# Exploring a minibinder for HypA, one mutation at a time

The target is hydrogenase maturation factor HypA from Planctomycetia: MHELSIALAILDAASEEAARLDGARVLAIHLRFGPLSGVVEEALRSAFELAREGTPFGETSLVFEAVPLVAFCPSCDAERPVASIRHLRCAECGGPASHVVRGRELEVVALEVEP

The starting design is a 75-residue minibinder: MKLSKEEKLEKAREILEELGKQIDDEEARRFLEAMARKIIRAIENGEEIKSAKLPVGKYGKKQYEAFKKINKLMQ

The two are predicted to dock like this:
């Protein structure tokens, strides 16, 4: 149910953008998502395939663009990649990271449209 | 619309020049310029581009109008 609600929101967002393009046919929706988004990719893909049925997006693909997990490292005084969602440690120095900066994203970032 | 290869190239170059003058947002302008250059290369090489990718939620009316002009060059 969580993934289905998200799929419906994705379709709503795509519909609004397609209207701005005079109802252009949407071939693909590009979704940015991160490891901490709370979404399982395969579950969302399955939910999207169900949600698109009977809509103008019946043949529209969902394309995933992964966002890396980035956290603030106090020892480096910088935003650093993190190796694991289970252990927030700086990829540069190995020290503990203090908070997540990036990796919770779940958003439509682009539409692929037919000319 | 059945433009010749040369007419499409001329239109694409005109659009590219206009983007530098009319689109204030640097990220949007760079994206649209890259799209136009990709189309120019495809036309020069006889390649077909089957779709156009539009960033969502970052652009206003001018950017959408520019995107539509560029997209029309493919057919």
């Amino acid at each position: 149910m969580h993934e289905l609600s998200i799929a419906l929101a994705i379709l709503d967002a795509a519909s609004e953008e397609a209207a701005r393009l005079d109802g252009a046919r949407v071939l693909a929706i590009h979704l940015r998502f991160g490891p901490l988004s709370g979404v399982v990719e395969e579950a969302l893909r399955s939910a999207f395939e169900l949600a698109r049925e009977g809509t103008p997006f019946g043949e529209t693909s969902l394309v995933f663009e992964a966002v890396p997990l980035v956290a603030f490292c106090p020892s480096c005084d910088a935003e650093r990649p993190v190796a694991s969602i289970r252990h927030l440690r700086c990829a540069e120095c190995g020290g503990p990271a203090s908070h997540v900066v990036r990796g919770r994203e779940l958003e439509v970032v682009a539409l692929e449209v037919e000319p | 619309m059945k433009l010749s290869k040369e007419e499409k190239l001329e239109k694409a170059r005109e659009i590219l020049e206009e983007l530098g003058k009319q689109i204030d947002d640097e990220e949007a302008r760079r994206f649209l310029e890259a799209m136009a250059r990709k189309i120019i290369r495809a036309i020069e090489n006889g390649e077909e581009i089957k779709s156009a990718k539009l960033p969502v939620g970052k652009y206003g009316k001018k950017q959408y109008e520019a995107f539509k002009k560029i997209n029309k060059l493919m057919q």

The site centers on the target strand running from V108 to V113, with P115 just beyond it. Alongside are the target's helical E17 and R20 and the loop residues L21 and D22. The binder pairs a short strand with the target strand through backbone hydrogen bonds, and lays its third helix across the target's L21 and P115.

All structures and binding effects here are computed, and would need experiments to confirm them. Each design makes one mutation in the binder and is compared with the running best, initially the starting design.

## S51T

After S51T, the predicted affinity for the target is lower. S51 sits in a loop just before the binder's strand, resting against the target's E112 and hydrogen bonding to it. Threonine keeps the hydroxyl, yet the model can no longer place the binder reliably. The added methyl branch may fit this spot poorly. Serine stays.

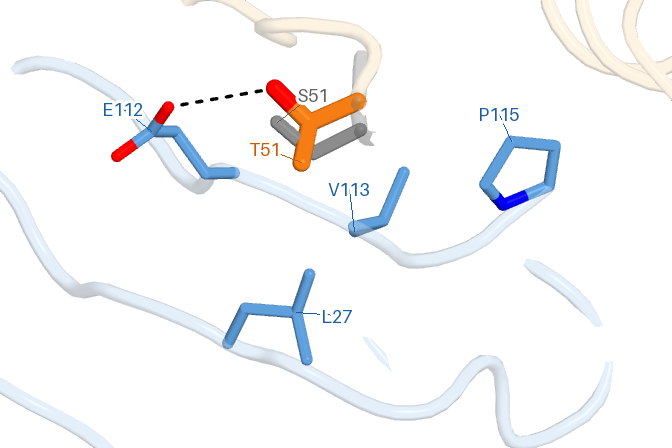
S51T near the target's L27, E112, V113 and P115, with the old side chain in gray, the new one in orange and target residues in blue. Here and below, any dashes link polar atoms that lie close in one sampled model; some don't hold up in repeat predictions, and the text doesn't count them.

## A52K

Scoring A52K suggests poorer binding to the target. A52 belongs to the binder's strand and forms a backbone hydrogen bond with the target's V113. Lysine has the same backbone groups, but the complex now has no dependable predicted arrangement. A long, charged side chain may be hard to accommodate here, and the mutation is dropped.

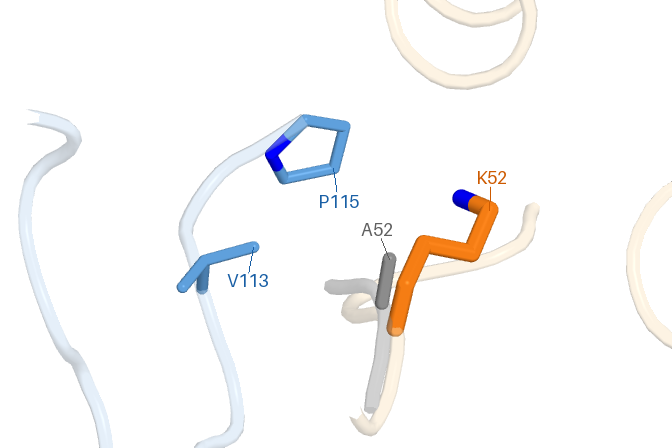
A52K with the target's V113 and P115.

## K68F

K68F: a worse binder, by prediction. On the third helix, K68 lies against the target's L21 and forms a salt bridge with the target's D22. Phenylalanine offers a nonpolar surface but no charge, and the binder's placement becomes uncertain. The missing charge is a plausible cause, so the starting design remains the running best.

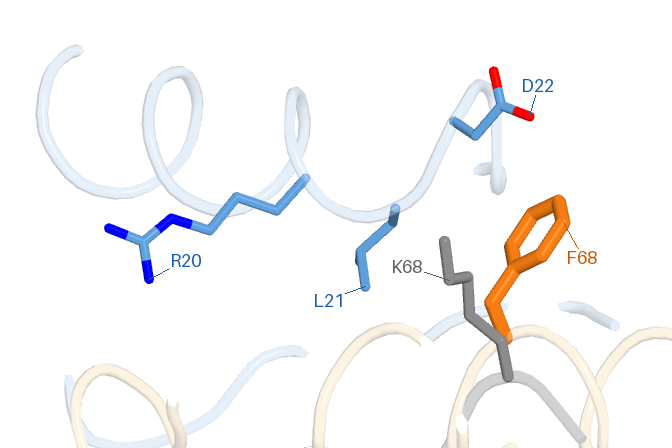
K68F beside the target's R20, L21 and D22.

## S51H

After S51H, the computed affinity is lower. The mutation replaces the small hydroxyl that bonds to the target's E112 with an imidazole ring, and no trustworthy binding geometry emerges. Histidine can donate a hydrogen bond too, so taken with threonine, this suggests that size and shape matter here. Serine is retained.

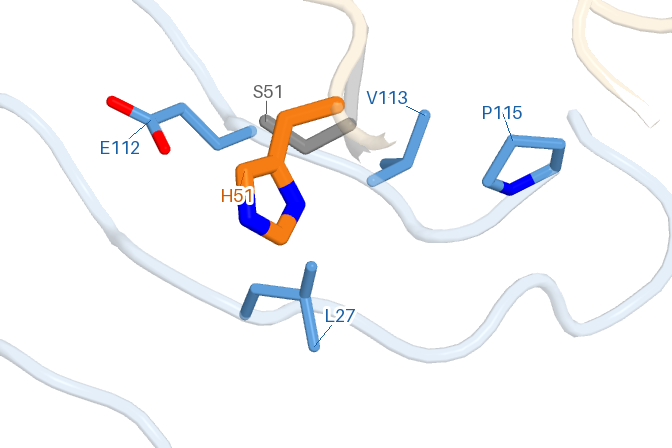
S51H with the target's L27, E112, V113 and P115.

## K53S

Scoring K53S suggests better binding to the target. In the binder's strand, K53 rests on the target's H30 and A110 and makes a salt bridge with the target's E65. Serine gives these up and hydrogen bonds to the target's E112 instead.

A salt bridge from a flexible lysine can be worth little, since it costs both freedom of movement and contact with water. A short polar side chain may simply fit the paired strands more easily. K53S becomes the running best.

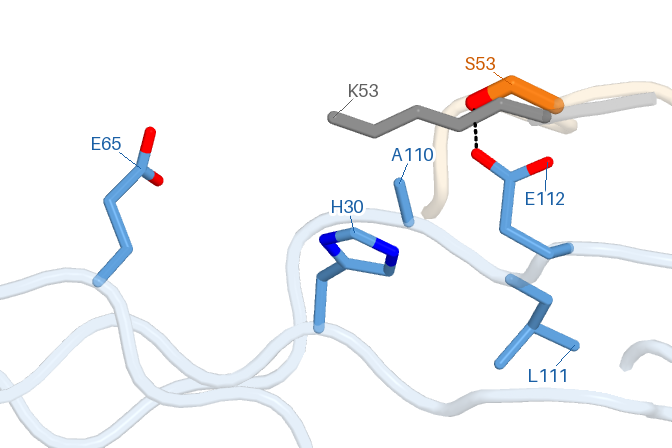
K53S among the target's H30, E65, A110, L111 and E112.

## N71H

N71H: essentially no change in predicted binding. In the running best, N71 on the third helix touches the target's P115 and hydrogen bonds to the backbone of the target's E114. Histidine preserves both interactions and also reaches the target's V113. The extra contact brings no clear benefit, so asparagine stays.

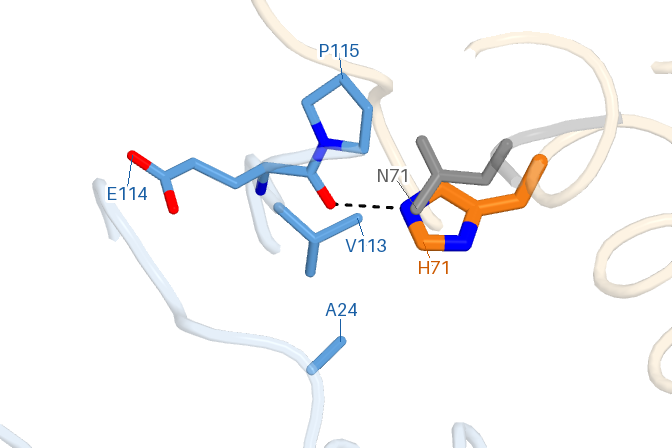
N71H near the target's A24, V113, E114 and P115.

## F31Y

After F31Y, the predicted affinity is higher. Position 31 is on the binder's second helix, and neither phenylalanine nor tyrosine makes steady contact with the target in these designs. The contacts therefore don't explain the gain, though the added hydroxyl could affect the binder's own structure. The running best now carries K53S and F31Y.

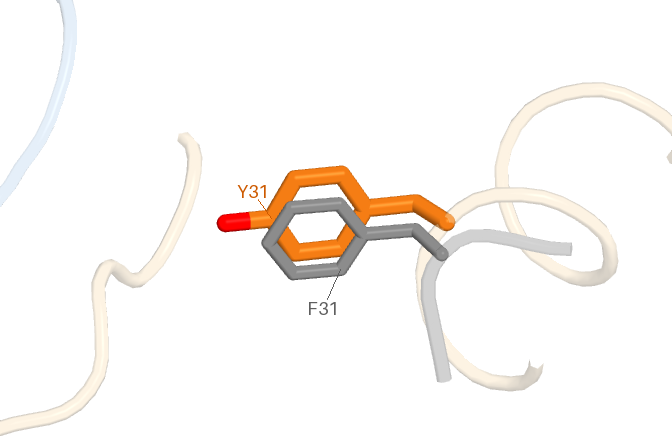
F31Y, with no target residue close enough to be drawn.

## S51G

Scoring S51G suggests much poorer binding. Glycine removes the side chain that hydrogen bonds to the target's E112 and makes the loop more flexible, and the model cannot settle on a bound position. With threonine and histidine also faring worse, this position seems to need a hydrogen bond donor of serine's compact shape. S51 is kept.

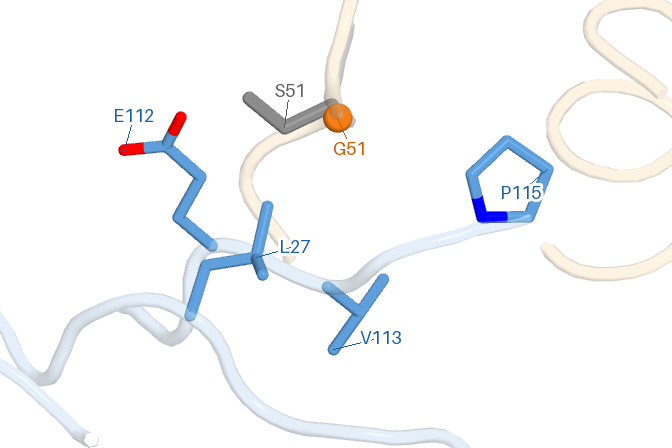
S51G with the target's L27, E112, V113 and P115.

## V56I

V56I: a worse binder in the calculation. V56, in the loop after the binder's strand, nestles against the target's E17, V108, V109, A110 and L111, and its backbone bonds to that of V109. Isoleucine keeps all of these contacts, so they don't reveal the cause. Its extra carbon may crowd a space that valine already fills, and it is not adopted.

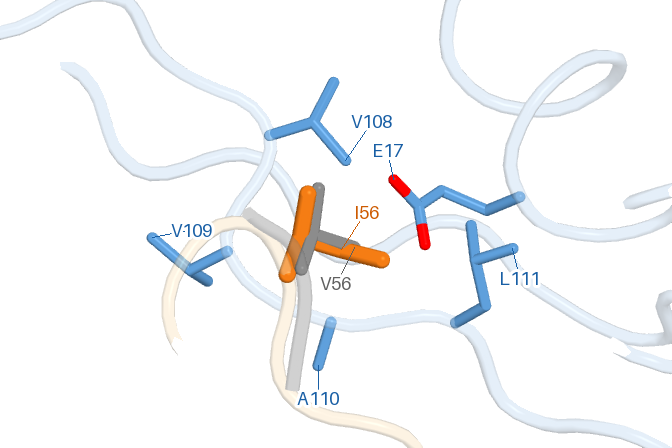
V56I against the target's E17 and V108 to L111.

## K68M

After K68M, the predicted affinity is much lower. Methionine still touches the target's L21 but cannot form the salt bridge to the target's D22. Elsewhere, the binder's F67 loses contact with L21, while its S51 gains packing against the target's E112 and its G57 backbone gains a hydrogen bond to the target's E17.

Methionine resembles lysine in shape, so this result, together with K68F, points to the positive charge as the useful feature. Lysine stays.

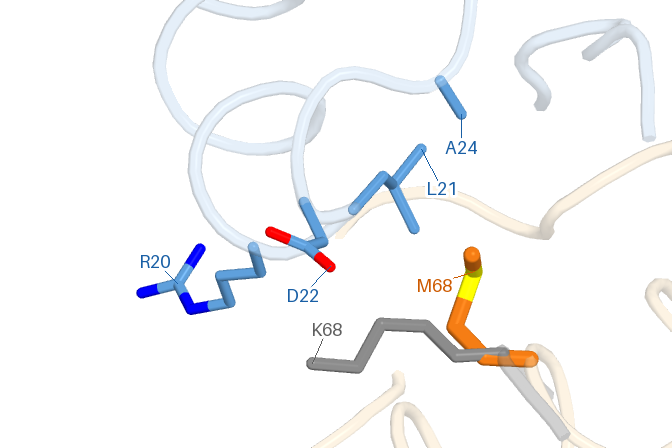
K68M beside the target's R20, L21, D22 and A24.

## M74L

Scoring M74L suggests weaker binding. M74, at the end of the third helix, rests on the target's P115. Leucine does too, and the binder's S51 picks up packing against the target's E112. Nothing in these contacts accounts for the decline, and methionine is retained.

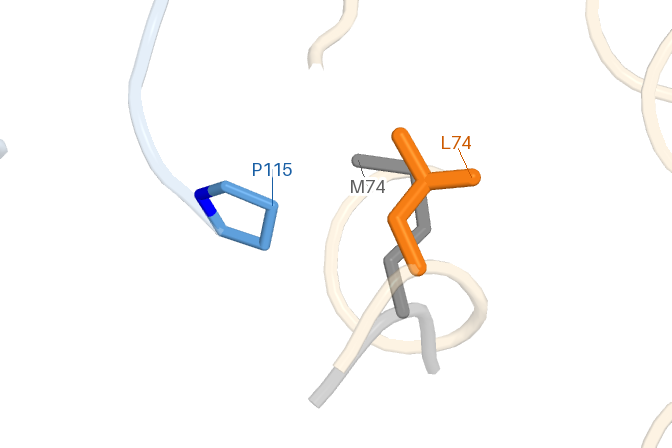
M74L next to the target's P115.

## V56L

V56L: a worse binder, as modelled. Leucine touches the same target residues as valine, E17 and V108 through L111, and keeps the backbone bond to V109. Isoleucine and leucine branch differently but are both larger than valine, which makes size the likelier problem. The running best is unchanged.

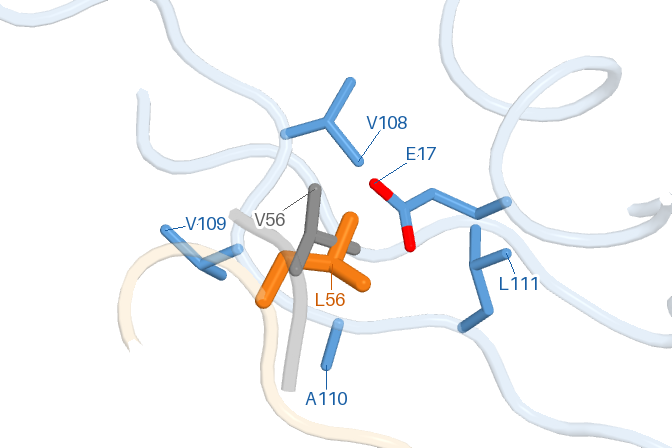
V56L against the target's E17 and V108 to L111.

## F67I

After F67I, the computed affinity is much higher. F67, on the third helix, lies against the target's L21 and V113. The smaller isoleucine contacts the target's P115 instead, and the interface rearranges around it.

The binder's second helix now takes part, with E27 forming a salt bridge to the target's R32 and Y31 resting on the target's A110. The binder's L54 gains contact with the target's V113. In exchange, V56 leaves the target's L111, and Y64 gives up its hydrogen bond to the target's E17 and its packing on the target's R20.

A reasonable inference is that removing the bulky ring lets the binder settle into a better overall fit. F67I joins K53S and F31Y in the running best.

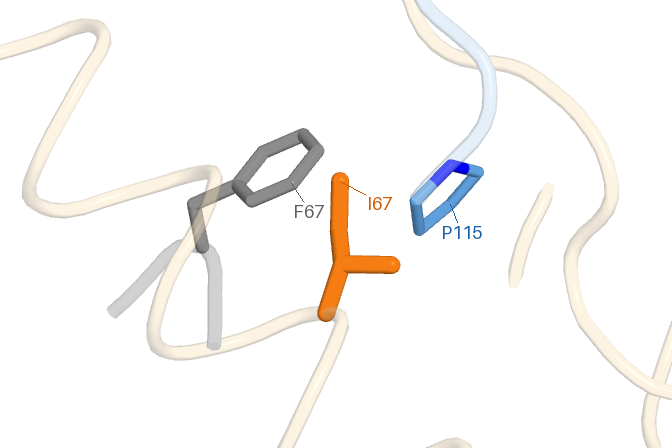
F67I and the target's P115, with the old binder laid onto the new pose.

## V56L

Scoring V56L on this new background suggests much poorer binding. Valine now sits against the target's E17, V108, V109 and A110, still backbone bonded to V109. With leucine, the model finds no convincing way to seat the binder. The rearranged interface seems even less tolerant of extra bulk here, so valine stays.

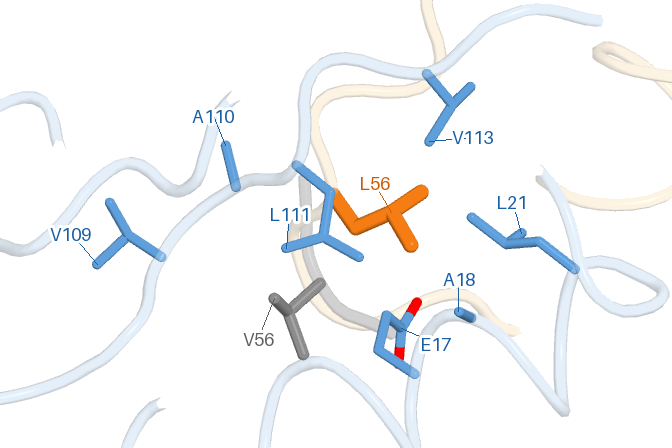
V56L laid onto the earlier design's pose, near the target's E17, A18, L21, V109, A110, L111 and V113.

## Y64Q

Y64Q: a far worse binder, by prediction. In the running best, Y64 on the third helix packs against the target's L21, A24, V113 and P115 and hydrogen bonds to the L21 backbone. With glutamine, the bound arrangement is unresolved. Glutamine can form hydrogen bonds, but it probably cannot replace a broad ring on this nonpolar patch. Tyrosine is kept.

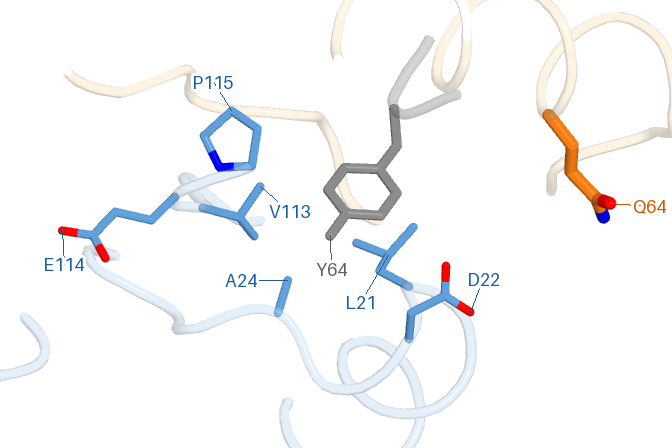
Y64Q laid onto the earlier design's pose, near the target's L21, D22, A24, V113, E114 and P115.

## Y31E

After Y31E, the expected affinity is much lower. Since F67I, the binder's Y31 has rested on the target's A110. Glutamate replaces that ring with a negative charge, and the binder's position can no longer be predicted with confidence. Lost packing and repulsion from the target's nearby E65 could both contribute. The mutation is discarded.

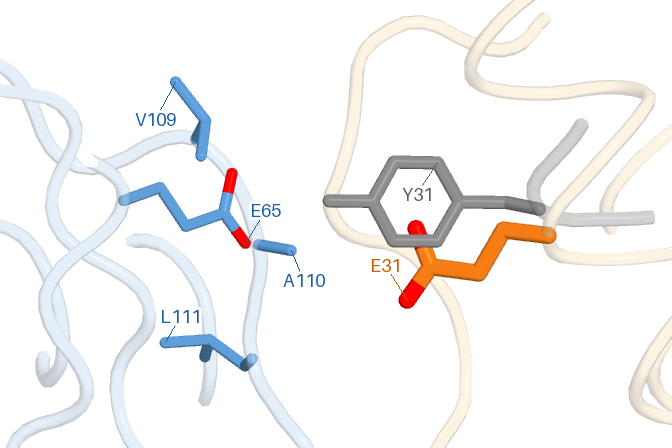
Y31E laid onto the earlier design's pose, near the target's E65, V109, A110 and L111.

## L54Y

Scoring L54Y suggests poorer binding to the target. L54, in the binder's strand, packs against the target's L21 and V113 and makes a backbone hydrogen bond with the target's L111. Tyrosine retains these contacts, leaving the cause unclear. Its larger, more polar side chain may suit this aliphatic surface less well. Leucine stays.

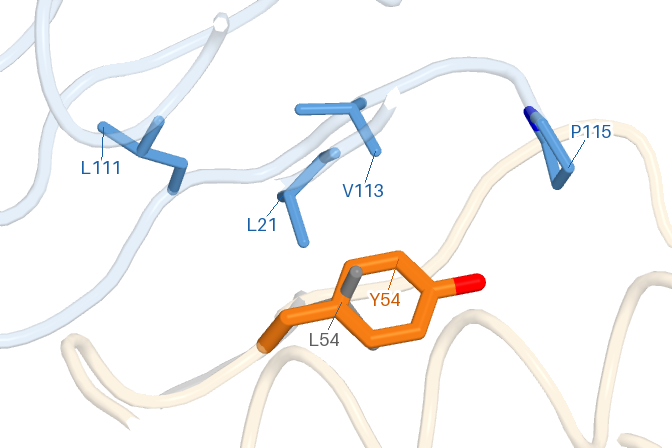
L54Y among the target's L21, L111, V113 and P115.

## What HypA wants from a binder

The best design overall carries F31Y, K53S and F67I, and its sequence is: MKLSKEEKLEKAREILEELGKQIDDEEARRYLEAMARKIIRAIENGEEIKSASLPVGKYGKKQYEAIKKINKLMQ

It is predicted to bind far better than the starting design, with a confidently modelled interface.

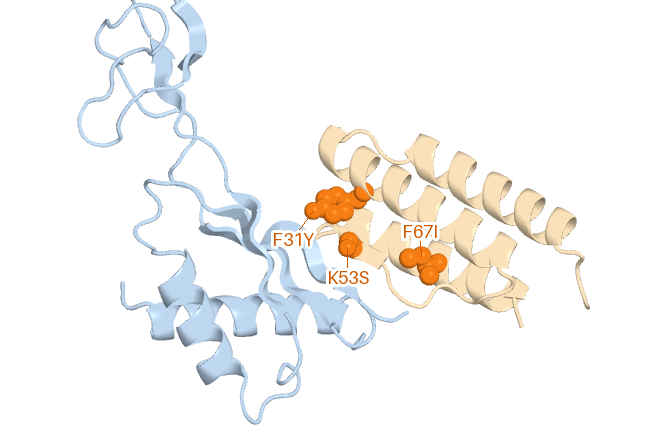
The final complex, with the target in pale blue, the binder in pale orange and the side chains that differ from the start as orange spheres.

The predictions favor a binder that pairs with the target's strand, using the backbones of A52, L54 and V56 to bond to the target's V113, L111 and V109. Modest side chains do best along this stretch: alanine at 52, leucine at 54 and valine at 56. Serine at 51 supplies a hydrogen bond to the target's E112. Serine also beats lysine at 53, although it makes no steady target contact in the final model.

On the third helix, the predictions favor tyrosine at 64 over the target's L21, A24, V113 and P115, isoleucine at 67 against P115, and lysine at 68 facing the target's D22. Position 71 accepts asparagine or histidine, and methionine did better than leucine at 74, both tested before the interface shifted. On the second helix, tyrosine at 31 covers the target's A110, while E27, which was never varied, pairs with the target's R32.

The changes to avoid, by these predictions, are extra bulk at 51, 52, 54 or 56, glycine at 51, an uncharged residue at 68, and trading the rings at 31 and 64 for flexible polar side chains.